User: The target is the Mu Lambda phage repressor-like DNA binding protein, possibly just one domain of it.

Target sequence: MMWRDVMAEQALLHGQKAVADKLKISRTTVSQVLNGKYPGDVDRIQKLVEGAYMNRTVHCPVLGDIPLNECLAHQRNTRTTGSPIRIKLYRACRSGCANSSLGGTQAFTVQPSLQVRRNEYDAEGAIRRLQLQAGEDKSVLINLLKDELKHLGTKFNRVMKEQN

Starting minibinder, 91 residues: SEHLSEEQKERLELLRLILRQRRKYGLTNFVQPIKALKKMSVSYLKEAREGLEKSRNPKLIKEFLEAMEKGDSKKGKEVAKKMLEEIKRRN

The predicted pose of the binder on its target:
């Protein structure tokens, strides 16, 4: 089912204000999206709807499994004062989290963490690194990827055993 | 977690039918159809749904969908009645 259809159904059932409140966007934004005239980041609105109304979840390294719209709200929250959990979220969302998409165009120069985030695995960065190492040789790339997966599996099993 | 009234169920079913059909006619505005549906009585919602489900006249279907996109519930009701008249003449 298309997310705009779901958004329209929710607006019919509960009104545009209720949709705006649930998604934490303005009523004007709700109206613009529903009439096809929203000039902003439509992909963000789609993710908000999918999280809030369509049971889409992500794994947050700080909070565990959460709705995608809550993940997006944490990404946009720039307040770092007040509580340790908010500081952890602020840092996690800006440290190369795979779920993070800050402001659409703002991620062009996100520098990789210079080993400061050694506890978090950057899968997309690893794939790019292995592709560069293999060059045009797909057989070499396959072997590099297999080795990377084996190393990740060993680390995952160790972490899971330590938690239990 | 929500119990829907009979009227709310009829509005939702008609909206779903409108949403399914709109892609054929290039219609993109959902705000005005919602407003129009909220003005329609249960009896008219049922007539419009029957008309949209059973009509074989693409011109009337398009007219109804265009009225909904403009938020013109009066025109929508008139076209729904025409679709029901067409259906009755076929039988």
């Amino acid at each position: 089912m298309m997310w705009r259809d779901v958004m329209a159904e929710q607006a019919l059932l509960h009104g545009q204000k209720a949709v705006a409140d649930k998604l934490k966007i303005s009523r004007t934004t709700v109206s613009q999206v529903l009439n096809g005239k929203y000039p902003g980041d439509v992909d963000r609105i789609q993710k908000l709807v999918e999280g809030a109304y369509m049971n889409r979840t992500v794994h947050c390294p700080v909070l565990g499994d959460i709705p995608l719209n809550e993940c997006l709200a944490h990404q946009r929250n720039t307040r770092t004062t007040g509580s340790p959990i908010r500081i952890k979220l602020y840092r996690a969302c800006r440290s190369g989290c795979a779920n993070s998409s800050l402001g659409g165009t703002q991620a062009f120069t996100v520098q990789p963490s210079l080993q400061v985030r050694r506890n978090e695995y950057d899968a997309e960065g690893a794939i790019r690194r292995l592709q560069l190492q293999a060059g045009e040789d797909k057989s070499v790339l396959i072997n590099l990827l297999k080795d990377e997966l084996k190393h990740l599996g060993t680390k995952f099993n160790r972490v899971m055993k330590e938690q239990n | 977690s929500e119990h829907l009234s009979e009227e709310q169920k009829e509005r939702l079913e008609l909206l779903r039918l409108i949403l399914r059909q709109r892609r054929k006619y290039g219609l993109t505005n959902f705000v005005q159809p919602i407003k129009a549906l909220k003005k329609m009585s249960v009896s008219y919602l049922k007539e419009a749904r029957e008309g949209l489900e059973k009509s074989r006249n693409p011109k009337l279907i398009k007219e109804f969908l265009e009225a909904m996109e403009k938020g013109d519930s009066k025109k929508g009701k008139e076209v729904a009645k025409k679709m029901l008249e067409e259906i009755k003449r076929r039988n």

Where does the binder sit?

Advisor: On a mostly helical site. The target presents charged R4, D5 and E9, nonpolar A8, A11, L12 and L13, and a second stretch from S31 to K37 that runs into a loop. The binder faces it mainly with helices 1 and 2. All structures and binding effects here are computed predictions, so experiments might show something different.

User: Binder R16, in helix 1, lies against target E9 and forms a salt bridge with it. How do you rate R16A?

Advisor: Harmful, the predictions say. Alanine makes no lasting contact, and binder L4 and V31 lose touch with target L13 and L34, respectively. The charge pair probably helps anchor helix 1.

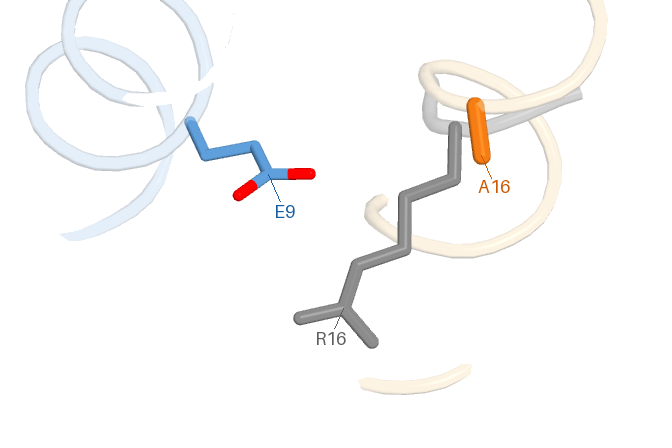
R16A beside target E9, with the old side chain gray, the new one orange and target residues blue. Here and below, any dashes link polar atoms that lie close in one sampled model; the text goes by what most predictions agree on, which may be fewer bonds.

User: The next mutant combines L4M, L15V and I34V. Binder loop residue L4 touches target L13, L15 in helix 1 touches target E9 and L12, and I34 in helix 2 covers target A8, A11 and L12. What is the effect, in brief?

Advisor: Strongly negative, by prediction. The binder can no longer be placed reliably. Two shorter side chains may leave the nonpolar patch underfilled, but no single substitution can be blamed.

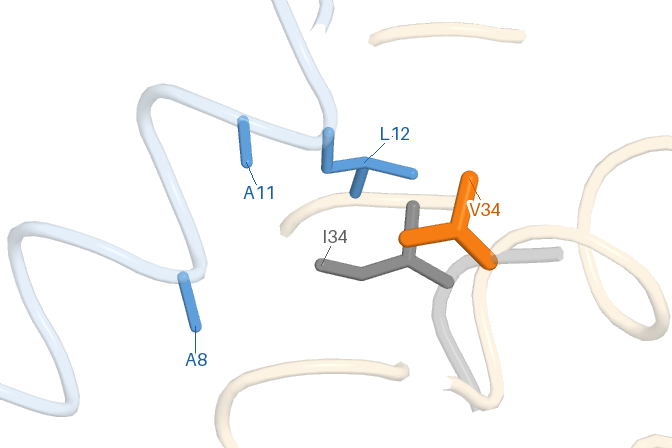
I34V with target A8, A11 and L12, the mutant laid onto the earlier design's pose.

User: Is the target bound less tightly after L15K alone, which replaces that leucine over target E9 and L12?

Advisor: Yes, far less tightly in the model, again with no dependable pose. Lysine could in principle pair with target E9, but this position likely needs a nonpolar side chain against target L12.

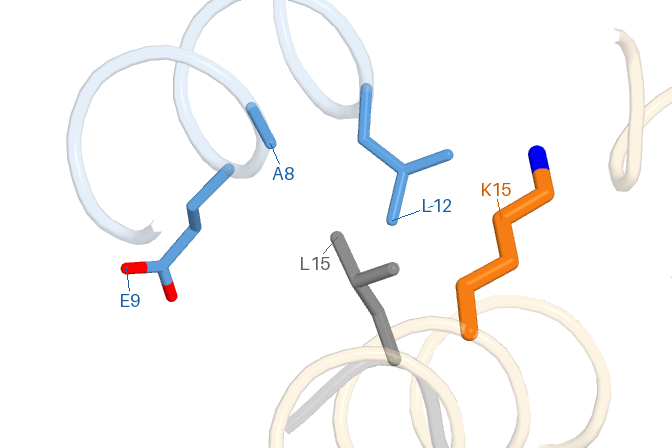
L15K with target A8, E9 and L12.

User: Binder R23 in helix 1 touches target M2. In helix 2, F30 rests on target R4, A8 and L34, sharing a backbone hydrogen bond with the last, and binder K38 meets target L12. Are R23V, F30K and K38Y together bad news?

Advisor: Yes, bad news for predicted binding. The pose shifts, V23 has no stable partner, and binder R22 loses its salt bridge to target D5. K30 makes a backbone hydrogen bond to target G36, while Y38 leans on target L12 and hydrogen-bonds to the backbone there and at A11. Losing the nonpolar packing at position 30 is one plausible cost.

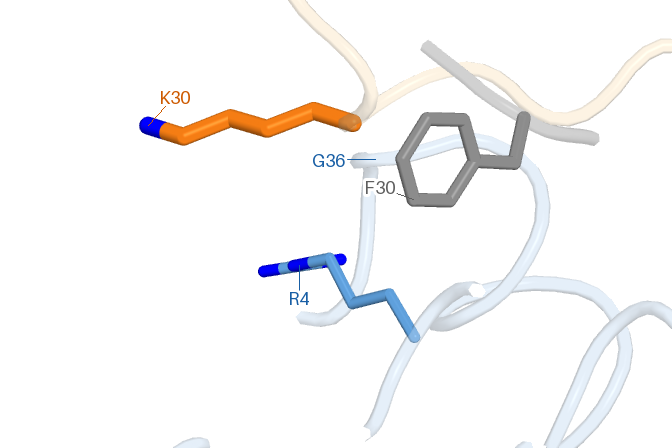
F30K with target R4 and G36, the old binder laid onto the new pose.

User: Binder L37, in helix 2, only grazes target L12. Rate L37I.

Advisor: Beneficial, as modelled, and this mutant becomes the current lead. I37 settles against target L12, although binder R11 loses its contact with that residue. Branching nearer the backbone seems to put the same bulk where the target can reach it.

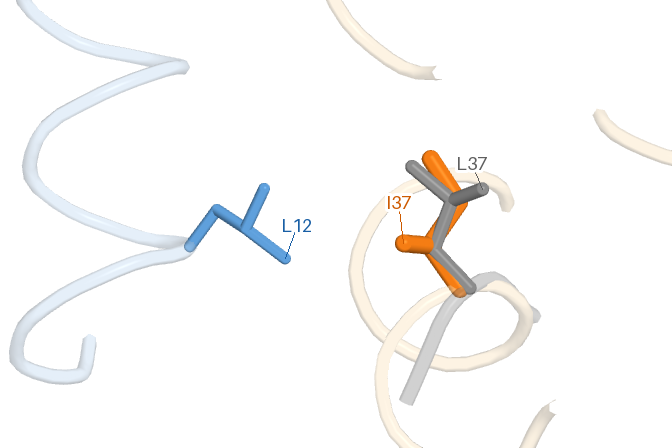
L37I with target L12.

User: Binder K77, in helix 5, has no regular contact with the target. What does K77A do to binding?

Advisor: Neutral is the prediction, and it is not kept. Alanine makes no contact either, as suits a position away from the interface. Binder F30 gains some packing against target L34, without evident benefit.

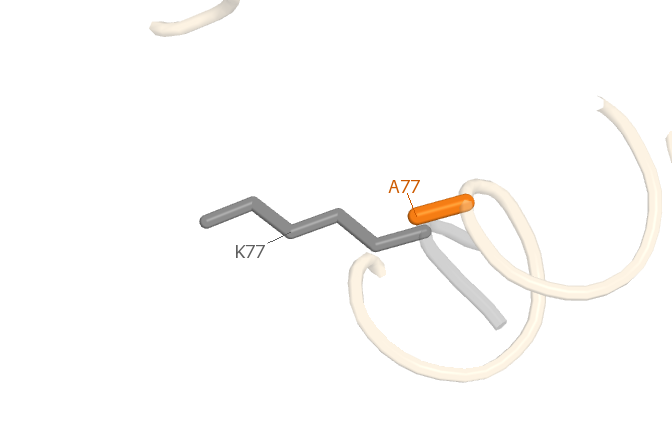
K77A, with no target residue close enough to be drawn.

User: In binder helix 1, L17 has no settled target partner and L19 lies on target D5. Binder loop residue N29 brushes target L34 and N35. Does binding loosen with L17V, L19R and N29G?

Advisor: Yes, it is expected to. V17 and G29 make no steady contact, while R19 forms salt bridges with target D5 and E9, and some packing appears elsewhere. However, binder R16 stops packing against target E9, binder R22 loses its bridge to D5, and binder F30 loses its backbone bond to L34. The new arginine may compete for acids that already have partners, though its effect is not isolated.

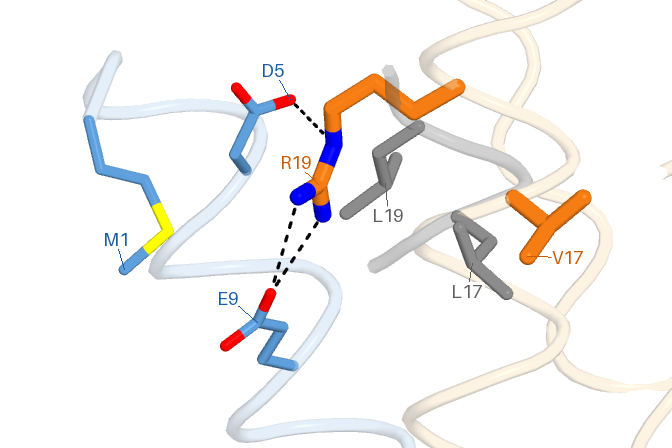
L19R and L17V with target M1, D5 and E9.

User: The binder's own L12, in helix 1, sits against target E9. Is L12I bad news?

Advisor: Yes, computed binding is weaker. Isoleucine touches target E9, L12 and L13, but binder E2 loses a hydrogen bond to target H14. The contacts do not clearly explain the decline; leucine's shape may simply fit this helix better.

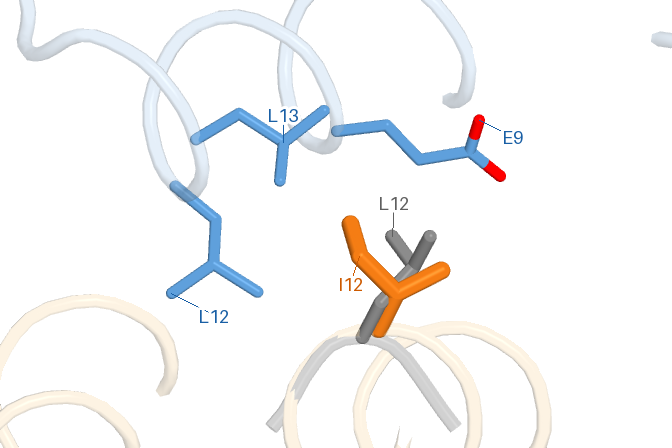
Binder L12I with target E9, L12 and L13.

User: How would you rate L4F, at the binder loop position that touches target L13?

Advisor: Most likely neutral, going by the model, so the current lead stands. Phenylalanine keeps the L13 contact, suggesting room for a larger nonpolar group. The bond from binder E2 to target H14 disappears here too, so it probably matters little.

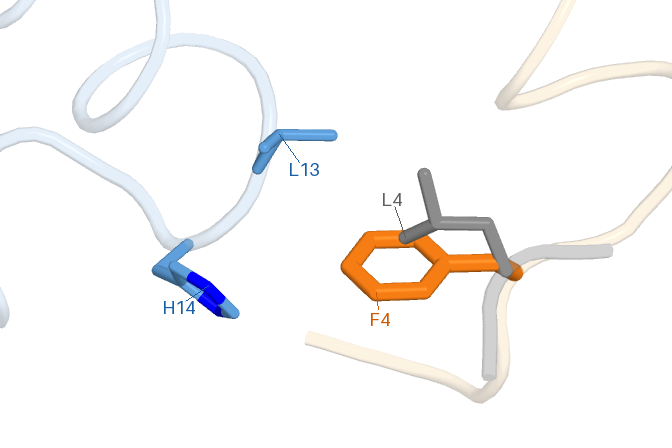
L4F with target L13 and H14.

User: Back to binder I34, over target A8, A11 and L12. What is the effect of I34Y?

Advisor: Negative, with a large predicted loss. Tyrosine keeps target A11 and L12 and reaches Q16, but leaves A8. Binder F30 gains contact with target R4, while the links from binder E2 and R22 to target H14 and D5 go. The flat, alanine-lined patch probably cannot seat a long ring with a polar tip.

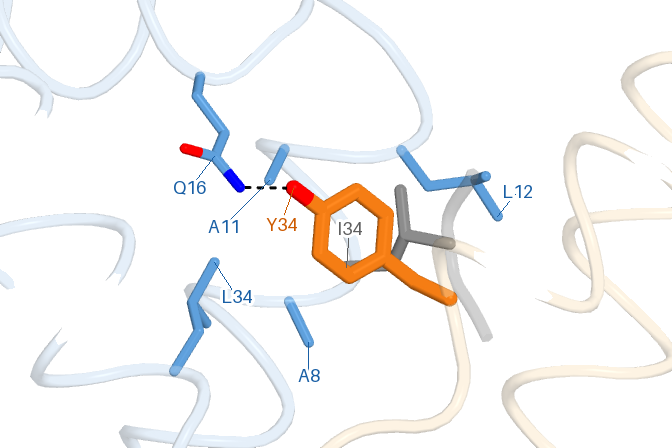
I34Y with target A8, A11, L12, Q16 and L34.

User: Is the target held less tightly after L12F, replacing the binder leucine that meets target E9?

Advisor: Yes, much less tightly, according to the prediction. No trustworthy pose emerges, so there are no contacts to read. Together with L12I, this suggests that the position depends on shape as well as hydrophobicity.

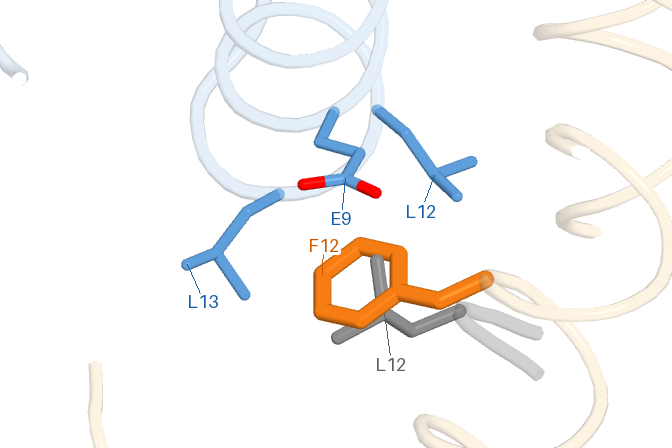
Binder L12F with target E9, L12 and L13.

User: Binder loop residue E2 hydrogen-bonds to target H14, R22 in helix 1 pairs with target D5, and loop residue T28 skims target L34, N35 and G36. Is a mutant with E2Q, R22V and T28I bad news?

Advisor: Yes, it is predicted to bind worse. Q2 keeps the hydrogen bond and I28 the same light touch, but V22 loses hold of the target. The missing salt bridge is the likeliest cause, though the substitutions are not separated.

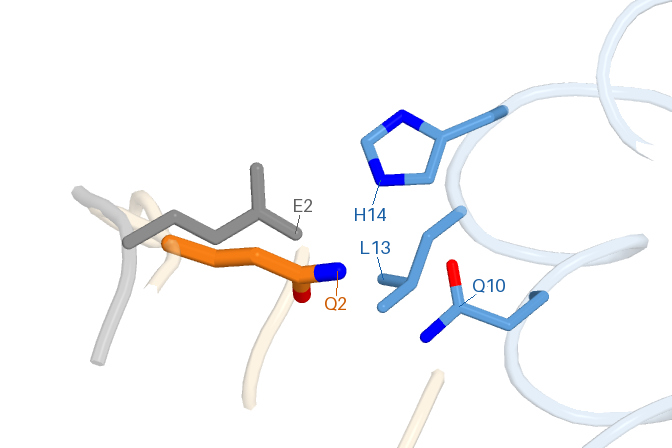
E2Q with target Q10, L13 and H14.

User: Rate R22E, K24E and F30L together. In the current lead, R22 pairs with target D5, K24 in helix 1 has no consistent target contact, and F30 shares a backbone hydrogen bond with target L34.

Advisor: Beneficial in the predictions, and all three join L37I in the current lead. E22 forms a salt bridge with target R4, despite lying near the like charge of D5. L30 keeps the backbone bond, nestles against target R4 and L34, and adds a backbone hydrogen bond to N35. The backbone of binder T28 also bonds to target R4, while E24 stays out of contact. Engaging R4 from several sides may explain the gain, but the credit belongs to the set.

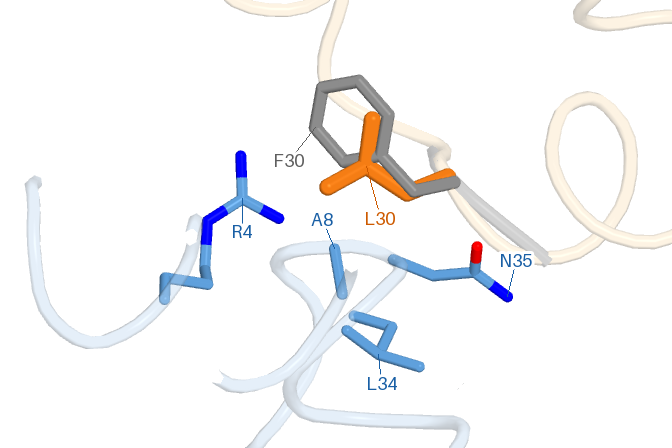
F30L with target R4, A8, L34 and N35, the old binder laid onto the new pose.

User: In binder helix 1, Q8 just reaches target L13, L12 meets target E9, and L19 meets target D5. In short, what is the effect of Q8M, L12M and L19F?

Advisor: Sharply negative, as computed. M8 lies against target L13, M12 spreads over target E9, L12 and L13, and F19 covers target D5 and A8. Yet binder R16 loses its packing with target E9, and binder K38 its hydrogen bond to the backbone of target A11. The bulkier helix face may displace useful interactions.

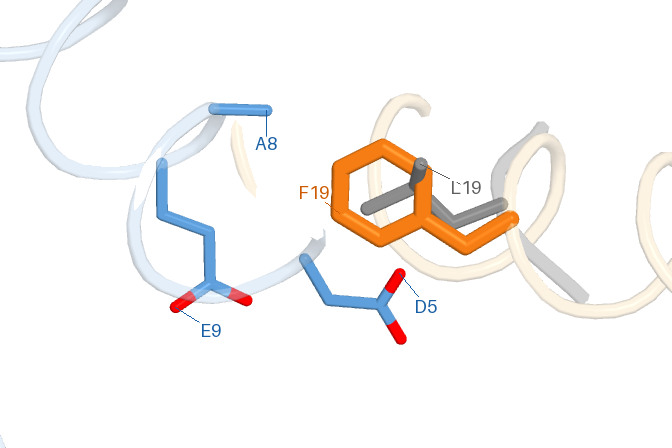
L19F with target D5, A8 and E9.

User: Binder loop residue N29 now lightly touches target L34, N35 and K37. Is binding less tight after N29G alone?

Advisor: No, about equally tight in the model, and it is not carried forward. Glycine still grazes target L34 and N35, so the side chain seems dispensable. That hints that the earlier loss with N29G comes from L17V or L19R, although the surrounding sequence differs.

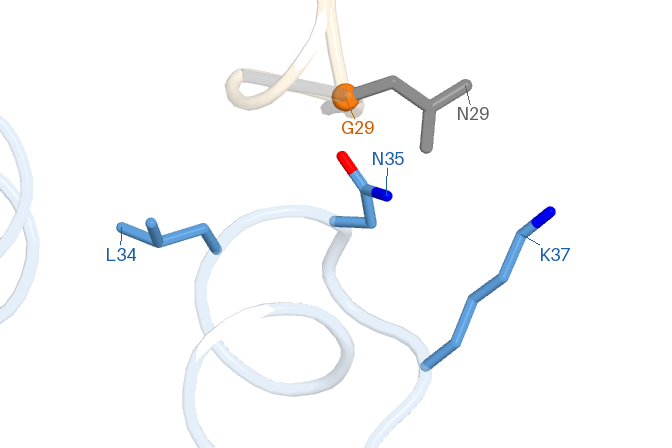
N29G with target L34, N35 and K37.

User: Which design is best overall?

Advisor: The one carrying R22E, K24E, F30L and L37I. Its predicted binding is far better than that of the starting design, and its interface is modelled with confidence.

Final sequence: SEHLSEEQKERLELLRLILRQEREYGLTNLVQPIKAIKKMSVSYLKEAREGLEKSRNPKLIKEFLEAMEKGDSKKGKEVAKKMLEEIKRRN

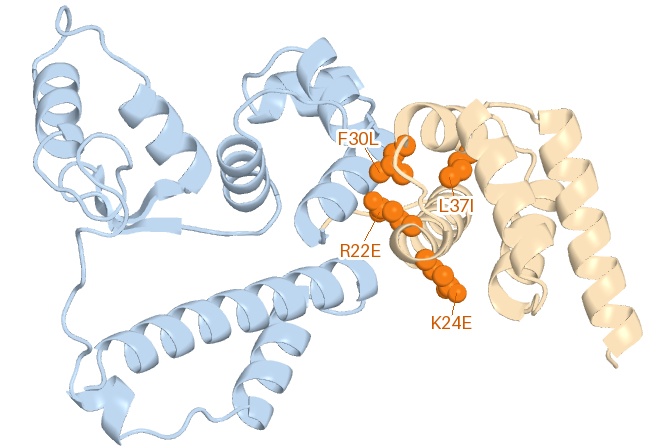
The whole final complex, with the target pale blue, the binder pale orange and side chains that differ from the start as orange spheres.

User: What does this target want from a binder?

Advisor: The predictions favor closely fitted aliphatic side chains on the patch formed by target A8, A11 and L12: leucine at binder position 15 and isoleucine at 34 and 37, with binder K38 bonding to the target backbone alongside. On helix 1, they favor leucine at 12 and arginine at 16 against target E9, and leucine at 19 against target D5. They also favor binder E22 and L30, introduced together with E24, around target R4, with binder L30 and V31 holding target L34 and N35 through packing and backbone hydrogen bonds.

They argue against lysine at binder position 15, aromatic rings at 12 or 34, isoleucine at 12, and removing a salt bridge without replacing it. Binder positions 4, 29 and 77 tolerate the substitutions tried singly. Extra contacts alone are a poor guide, since several mutants touch more of the target at one position, give up interactions elsewhere and are predicted to bind worse.